Scientist: What kind of surface does the binder cover on this target, subunit IIA of a PTS sugar transporter from an unclassified Rothia?

Colleague: A largely hydrophobic patch of strands, loops and short helices, with histidines in it and charged residues around its rim. The complexes are computer models, and every binding outcome is a prediction drawn from them.

Scientist: The target sequence, possibly a single domain, is MTQLLDVYAPCAGELKSLSDVPDEVFSQKIVGEGIAIEPTIEDDETFEVKAPFDGAILKLMPHAFVIAASTGEALLVHVGIDTVEFAGEGFEHFVQEKDSVTRGQKLMKVDASALKEAKSLMCPVVALKPTQCTLVPVENSTLSTETVVLQLSS

The starting 64-residue minibinder is MKEEKREKLLELFEEVFKDEGIEEAAEKLYKYLEKEHRASMKSLLQIFGGDEAAEEFEKIWNEN

Predicted complex (target, then binder):
């Protein structure tokens, strides 16, 4: 039987559909299938992004990363929309490209106050082809980083 | 968008995405070139092709 990989929400927030993302590259599923998260902003105007499963950081940009499990499944986490235009402003990294990480490990701290002019803070979470994903029903659309939101297979 | 600029962008997408297993995405991104999704295209090119691909994209995008 094919083993499924649980994907935990990489940040706390409200569960959204990719169709809710204000960018057709994501909402039309051009990159792949998945979900989006509207992050919960803490009192200090920040939020944290954590590893959604045990894996390796294959690509690391200021505002996005690709993580792959040892079994080959790959996931893109893109923090905010049009946030590439901030050139890393508002993003603090705690890992480097090629690092091995464990589920729940802090990867980024994001300063939402620095990103006020971004189109959106909504974060697409998308399986990269040929990785397949299935959306996991959640009991509460308010997610924590302990909530499983997707299952991946290769 | 001028045809020359469009052709240069298509060549860049093909180069960046040919080895990443997302060639279908490159074809779909081509369709969106005329809708001016600049930031998202730059972001994906940076992720998969590095800073050099993103810089080349900006150069082509800003040509007159």
């Amino acid at each position: 039987m094919t083993q499924l990989l649980d994907v935990y929400a990489p940040c706390a927030g409200e569960l959204k559909s990719l169709s809710d993302v204000p960018d057709e590259v994501f909402s039309q599923k051009i990159v792949g299938e998945g979900i989006a998260i509207e992050p919960t902003i803490e009192d200090d105007e920040t939020f944290e992004v954590k590893a959604p499963f045990d894996g390796a950081i294959l690509k690391l940009m200021p505002h996005a990363f690709v993580i792959a499990a040892s079994t080959g499944e790959a996931l893109l986490v893109h923090v905010g929309i049009d946030t590439v235009e901030f050139a890393g402003e508002g993003f603090e990294h705690f890992v480097q490209e090629k690092d091995s990480v464990t589920r729940g490990q802090k990867l980024m701290k994001v300063d939402a106050s620095a990103l006020k002019e971004a189109k959106s803070l909504m974060c697409p979470v998308v399986a990269l082809k040929p990785t397949q994903c299935t959306l996991v029903p959640v009991e509460n659309s308010t997610l924590s980083t302990e909530t499983v939101v997707l299952q991946l297979s290769s | 968008m001028k045809e020359e600029k469009r052709e240069k962008l298509l060549e860049l997408f093909e180069e960046v995405f040919k080895d990443e297993g997302i060639e279908e995405a490159a074809e779909k991104l081509y369709k969106y070139l005329e809708k001016e999704h600049r930031a998202s295209m730059k972001s994906l090119l940076q992720i998969f092709g590095g800073d050099e691909a993103a810089e080349e994209f900006e150069k082509i995008w800003n040509e007159n």

What does A25I/S40R do?

Colleague: Binder A25, in helix 2, rests on target I30, while S40, in helix 3, hydrogen-bonds to target D23 and lies against V25. The predicted effect is negative, with no reliable binding pose. Arginine may be too large for the serine's place, but either mutation could be responsible.

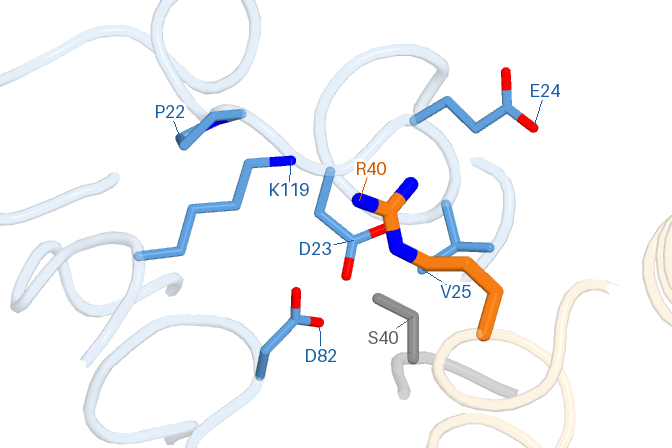
S40R near target D23, V25 and D82, with the old side chain gray, the new one orange and target residues blue. In every panel, a dashed line is a polar contact in that particular model; a bond that most other predictions lack is treated as absent in the text.

Scientist: What about A39S?

Colleague: Binder A39, in helix 3, sits against target D82 and E85. The mutation is predicted to be tolerated. Serine keeps that packing and hydrogen-bonds to E85, perhaps only replacing a bond to water. The starting design remains the current lead.

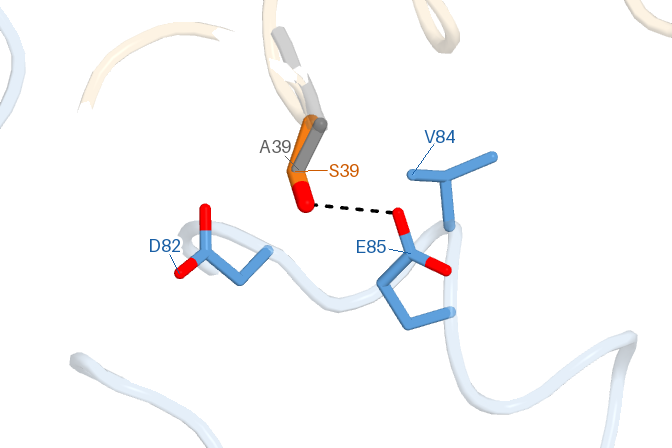
A39S beside target D82, V84 and E85.

Scientist: And A25G/A39V?

Colleague: These replace the binder alanines on target I30 and on D82 and E85. The pair is expected to hurt, and the model finds no dependable pose. Glycine could loosen helix 2, or branched valine could crowd the acidic residues.

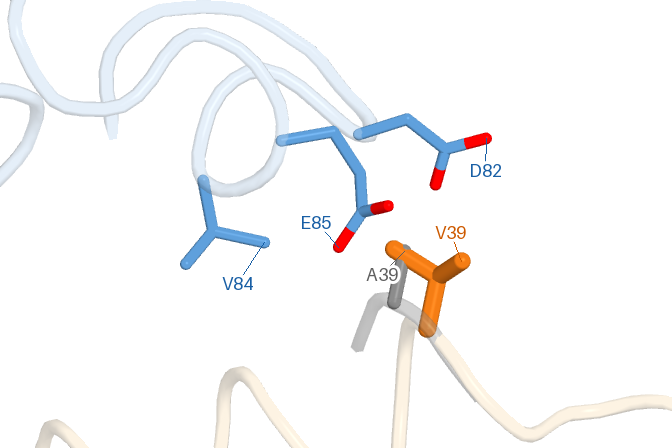
A39V with target D82, V84 and E85.

Scientist: How does E20D/K42I fare?

Colleague: Binder E20, in helix 1, only grazes target K59. K42, in helix 3, packs against target V84 and forms a salt bridge with E85. The predicted effect is neutral, so the current lead stays. D20 brushes target K129, I42 hardly reaches V84, and some nearby packing disappears. The lost salt bridge seems dispensable, at least in this pairing.

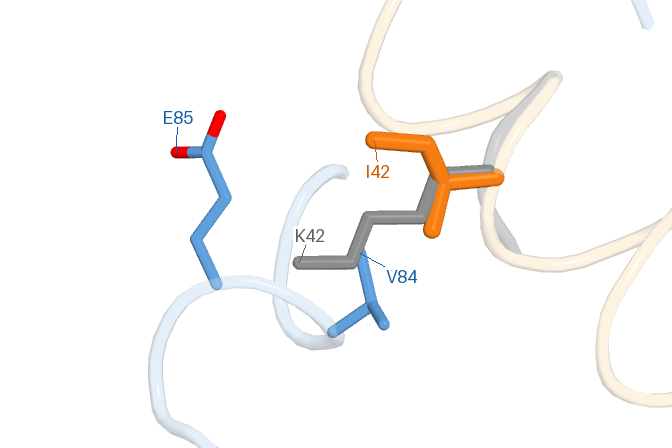
K42I next to target V84 and E85.

Scientist: What happens with L29I/A39R?

Colleague: Binder L29, in helix 2, covers target V25 and I30, and A39 meets D82 and E85. This variant is predicted to be severely damaging and has no credible pose. Arginine complements the acids in charge but may not fit, and isoleucine's branching could disturb the helix or its packing.

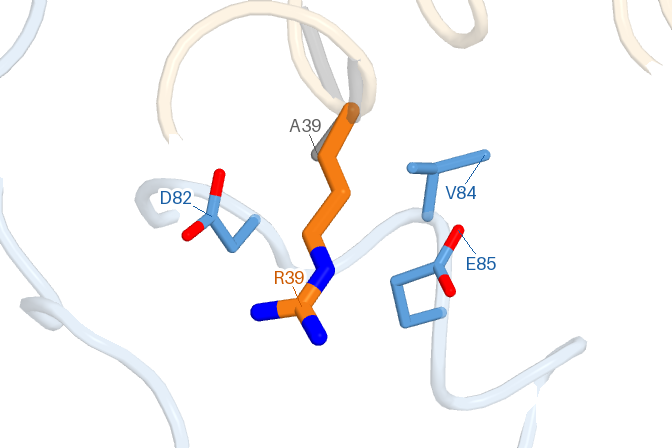
A39R alongside target D82, V84 and E85.

Scientist: And F48V?

Colleague: Binder F48, in helix 3, leans on target L128. Valine is computed to be unfavorable, leaving the pose uncertain. As the only mutation, it suggests that this position needs more hydrophobic bulk or reach than valine offers.

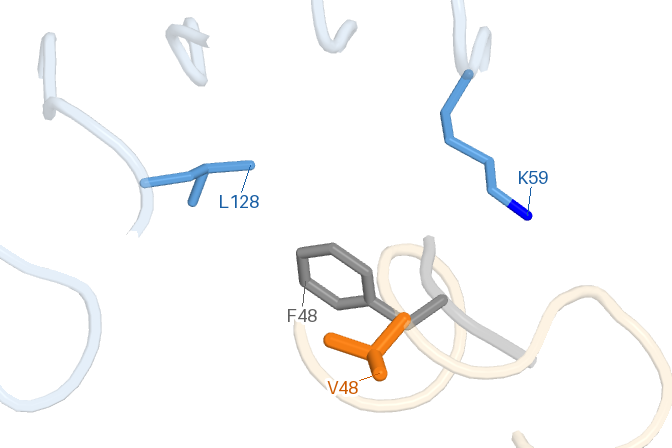
F48V near target K59 and L128.

Scientist: What about E24D/I47P?

Colleague: Binder E24, in helix 2, makes a salt bridge with target K129, and I47, in helix 3, packs against target K59, M61 and A64. The predicted effect is strongly negative, and no trustworthy pose emerges. Proline probably disrupts the helix, although the shorter aspartate may contribute.

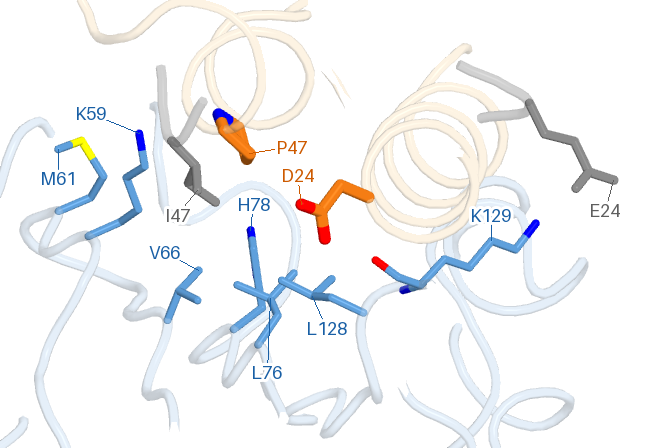
I47P/E24D laid onto the earlier design's pose, with target K59, M61, V66 and K129.

Scientist: How about H37N?

Colleague: Binder H37, in the loop before helix 3, touches target E24 and hydrogen-bonds to it. Asparagine is predicted to be highly advantageous, and this variant becomes the current lead. N37 hydrogen-bonds to target E24, now including its backbone, and packs against V25. Elsewhere, binder E20 gains a salt bridge with target K59, and F48 reaches target V66. The compact amide may let the whole binder settle more closely.

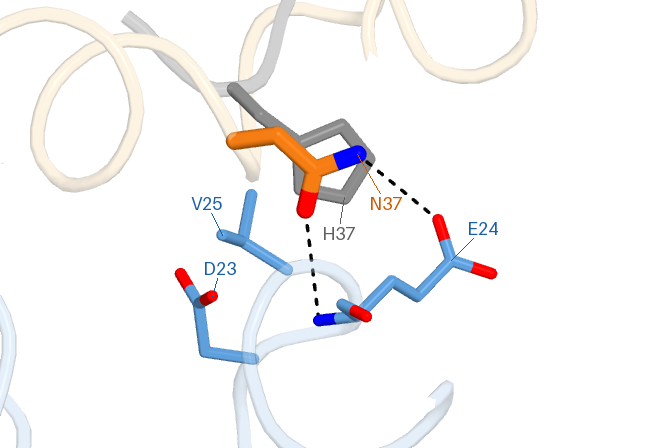
H37N beside target D23, E24 and V25.

Scientist: What does I22M/L33M do on top of that?

Colleague: Binder I22, in helix 2, scarcely meets target L128 and K129, and loop residue L33 has no lasting target contact. The pair is computed to be favorable and joins H37N in the current lead. M22 packs against target V31, while M33 still makes no consistent contact. Binder A25 regains target I30, and Y32 hydrogen-bonds to target Q28. Flexible methionine plausibly reaches the hydrophobic patch better from position 22, but neither mutation is tested alone.

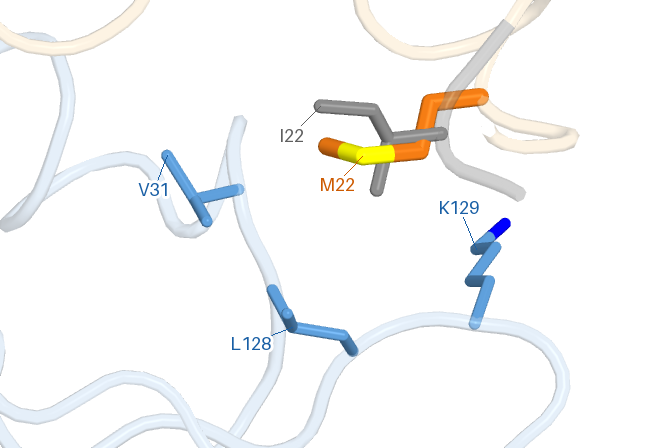
I22M with target V31, L128 and K129.

Scientist: And A25E/A39S?

Colleague: The binder alanines again rest on target I30 and on D82 and E85. The predicted effect is negligible, and neither mutation is kept. E25 trades I30 for a salt bridge with target K129, and S39 hydrogen-bonds to both acids, while binder Y32 loses its bond to Q28. The gains and losses may cancel. Position 25 evidently can accept something larger than alanine.

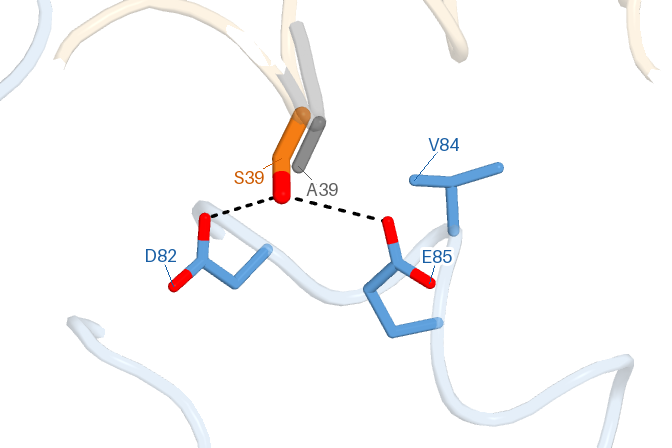
A39S near target D82, V84 and E85.

Scientist: What about K42R/L44F?

Colleague: Binder K42 engages target V84 and E85, and L44, in helix 3, sits on target V31. Together the mutations are expected to hurt badly. R42 loses the salt bridge and only skims V84, and the Y32 bond to Q28 goes. F44 touches target V25, F26, V31 and L76, yet its ring may wedge the surfaces apart. Losing that salt bridge is tolerated in E20D/K42I, which casts suspicion on F44 without isolating it.

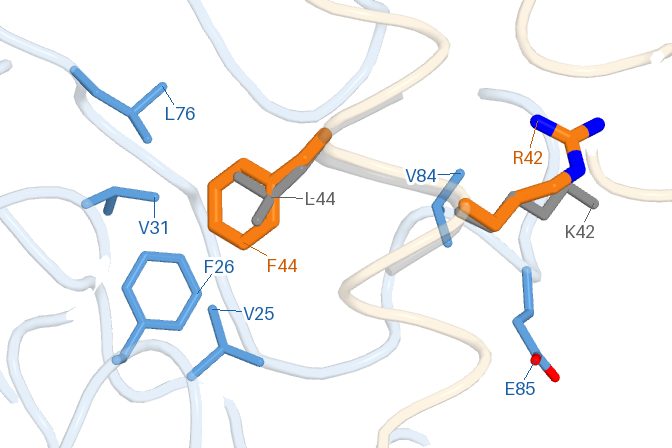
L44F/K42R with target V25, F26, V31, L76, V84 and E85.

Scientist: How does E36K/A39S turn out?

Colleague: Binder loop residue E36 makes only glancing contact with target D23 and K119, while A39 lies against D82 and E85. The combination is predicted to be tolerated, without displacing the current lead. K36 forms a salt bridge with target E24, and S39 hydrogen-bonds to E85. Water may compete for these rim interactions.

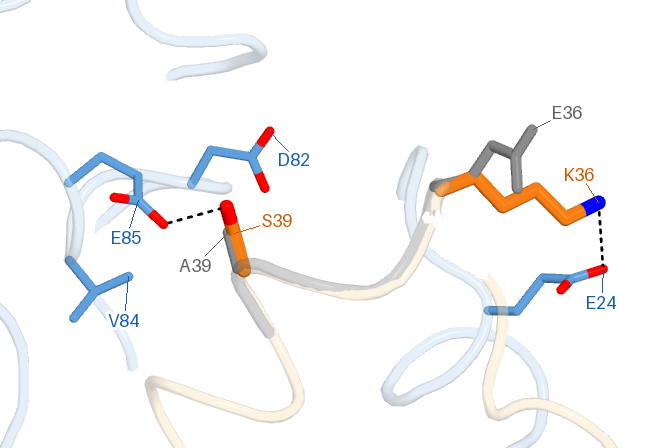
A39S/E36K beside target E24, D82 and E85.

Scientist: And E36K by itself?

Colleague: Starting from the same marginal contacts with target D23 and K119, it is expected neither to help nor to hurt, and is not retained. The salt bridge with target E24 forms again, so it seems to add little with or without the serine.

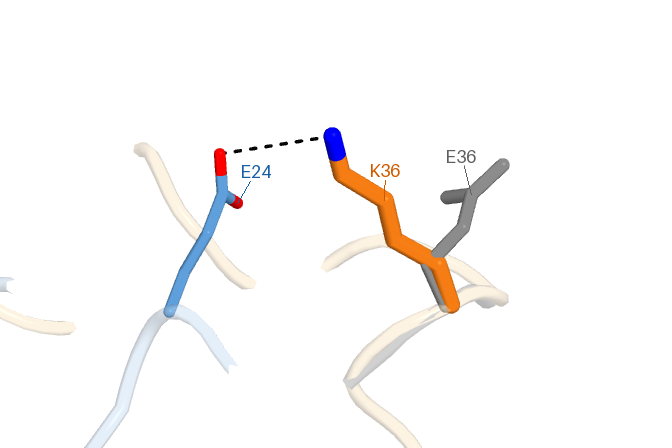
E36K next to target E24.

Scientist: What does S40V/I47Y do?

Colleague: Binder S40 bonds to target D23 and touches V25. In the current lead, I47 nestles among target K59, M61, A64 and L76. The variant is computed to be very unfavorable, with no convincing pose. Valine cannot make the serine's hydrogen bond, and tyrosine may overfill the isoleucine's site. Either could explain it.

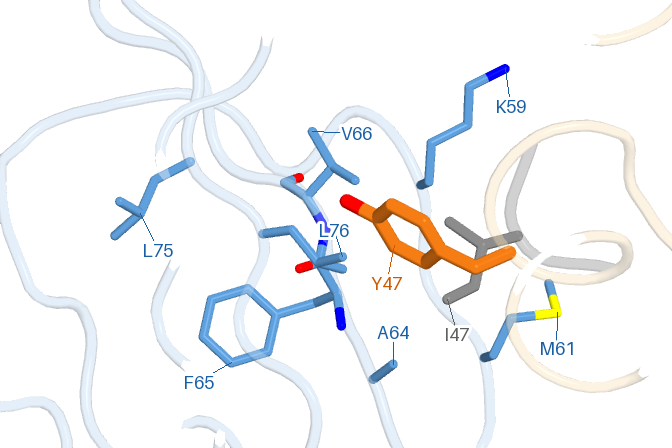
I47Y laid onto the earlier design's pose, among target K59, M61, A64 and L76.

Scientist: What about E7Q?

Colleague: Binder E7, in helix 1, has no persistent contact with the target. The predicted effect is neutral, and the current lead stands. Glutamine also stays clear of the target, which probably explains why removing the charge matters so little.

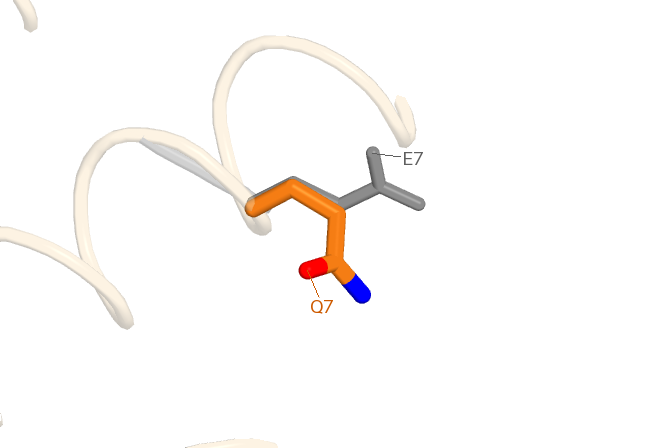
E7Q, with no target residue close enough to be drawn.

Scientist: And L44I?

Colleague: Binder L44 packs against target V31. Isoleucine is predicted to be tolerated but is not carried forward. It keeps V31 and adds target F26, while binder L29 loses target V25 and F48 loses V66. A side chain of the same size seems just to redistribute the packing.

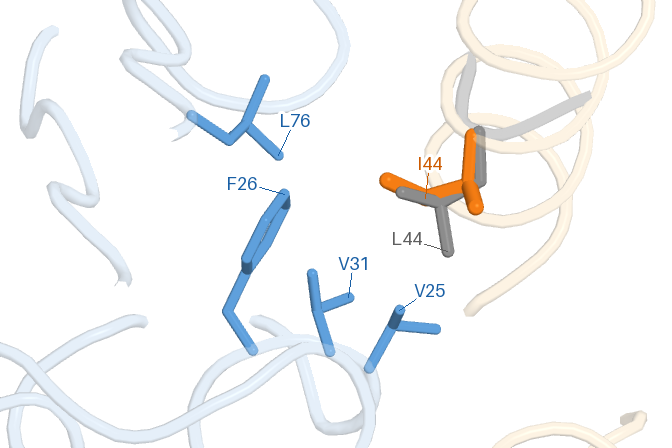
L44I among target V25, F26, V31 and L76.

Scientist: Which design comes out best overall?

Colleague: The one carrying I22M/L33M/H37N. It has a confidently modeled interface and is predicted to bind far better than the start. Its sequence is MKEEKREKLLELFEEVFKDEGMEEAAEKLYKYMEKENRASMKSLLQIFGGDEAAEEFEKIWNEN

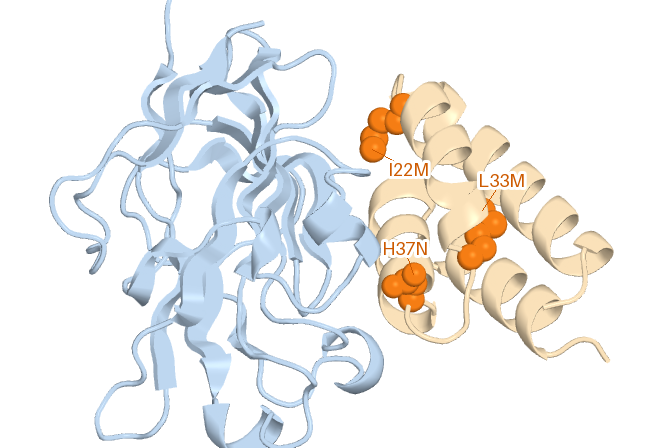
The final complex, with the target pale blue, the binder pale orange and side chains that differ from the start as orange spheres.

Scientist: So what does this target want from a binder?

Colleague: The predictions favor a well-fitted hydrophobic center. Binder L29 covers target V25 and I30, M22 and leucine or isoleucine at 44 meet V31, and I47 sits among K59, M61, A64 and L76. Position 48 prefers phenylalanine to valine against V66 and L128.

Beside that center they favor compact polar side chains, most clearly binder N37 at the backbone of target E24. The best model also keeps binder S40 bonded to target D23 and S43 bonded to H63 and H78, with alanine at 39, where serine serves equally well. Extra salt bridges and hydrogen bonds from binder positions 25, 36 and 39 bring no predicted gain.

The clearest thing to avoid is shrinking binder F48 to valine. The predictions also warn against proline at 47, aromatic rings at 44 or 47, and valine or arginine at 39 or 40, though those warnings all come from paired mutations.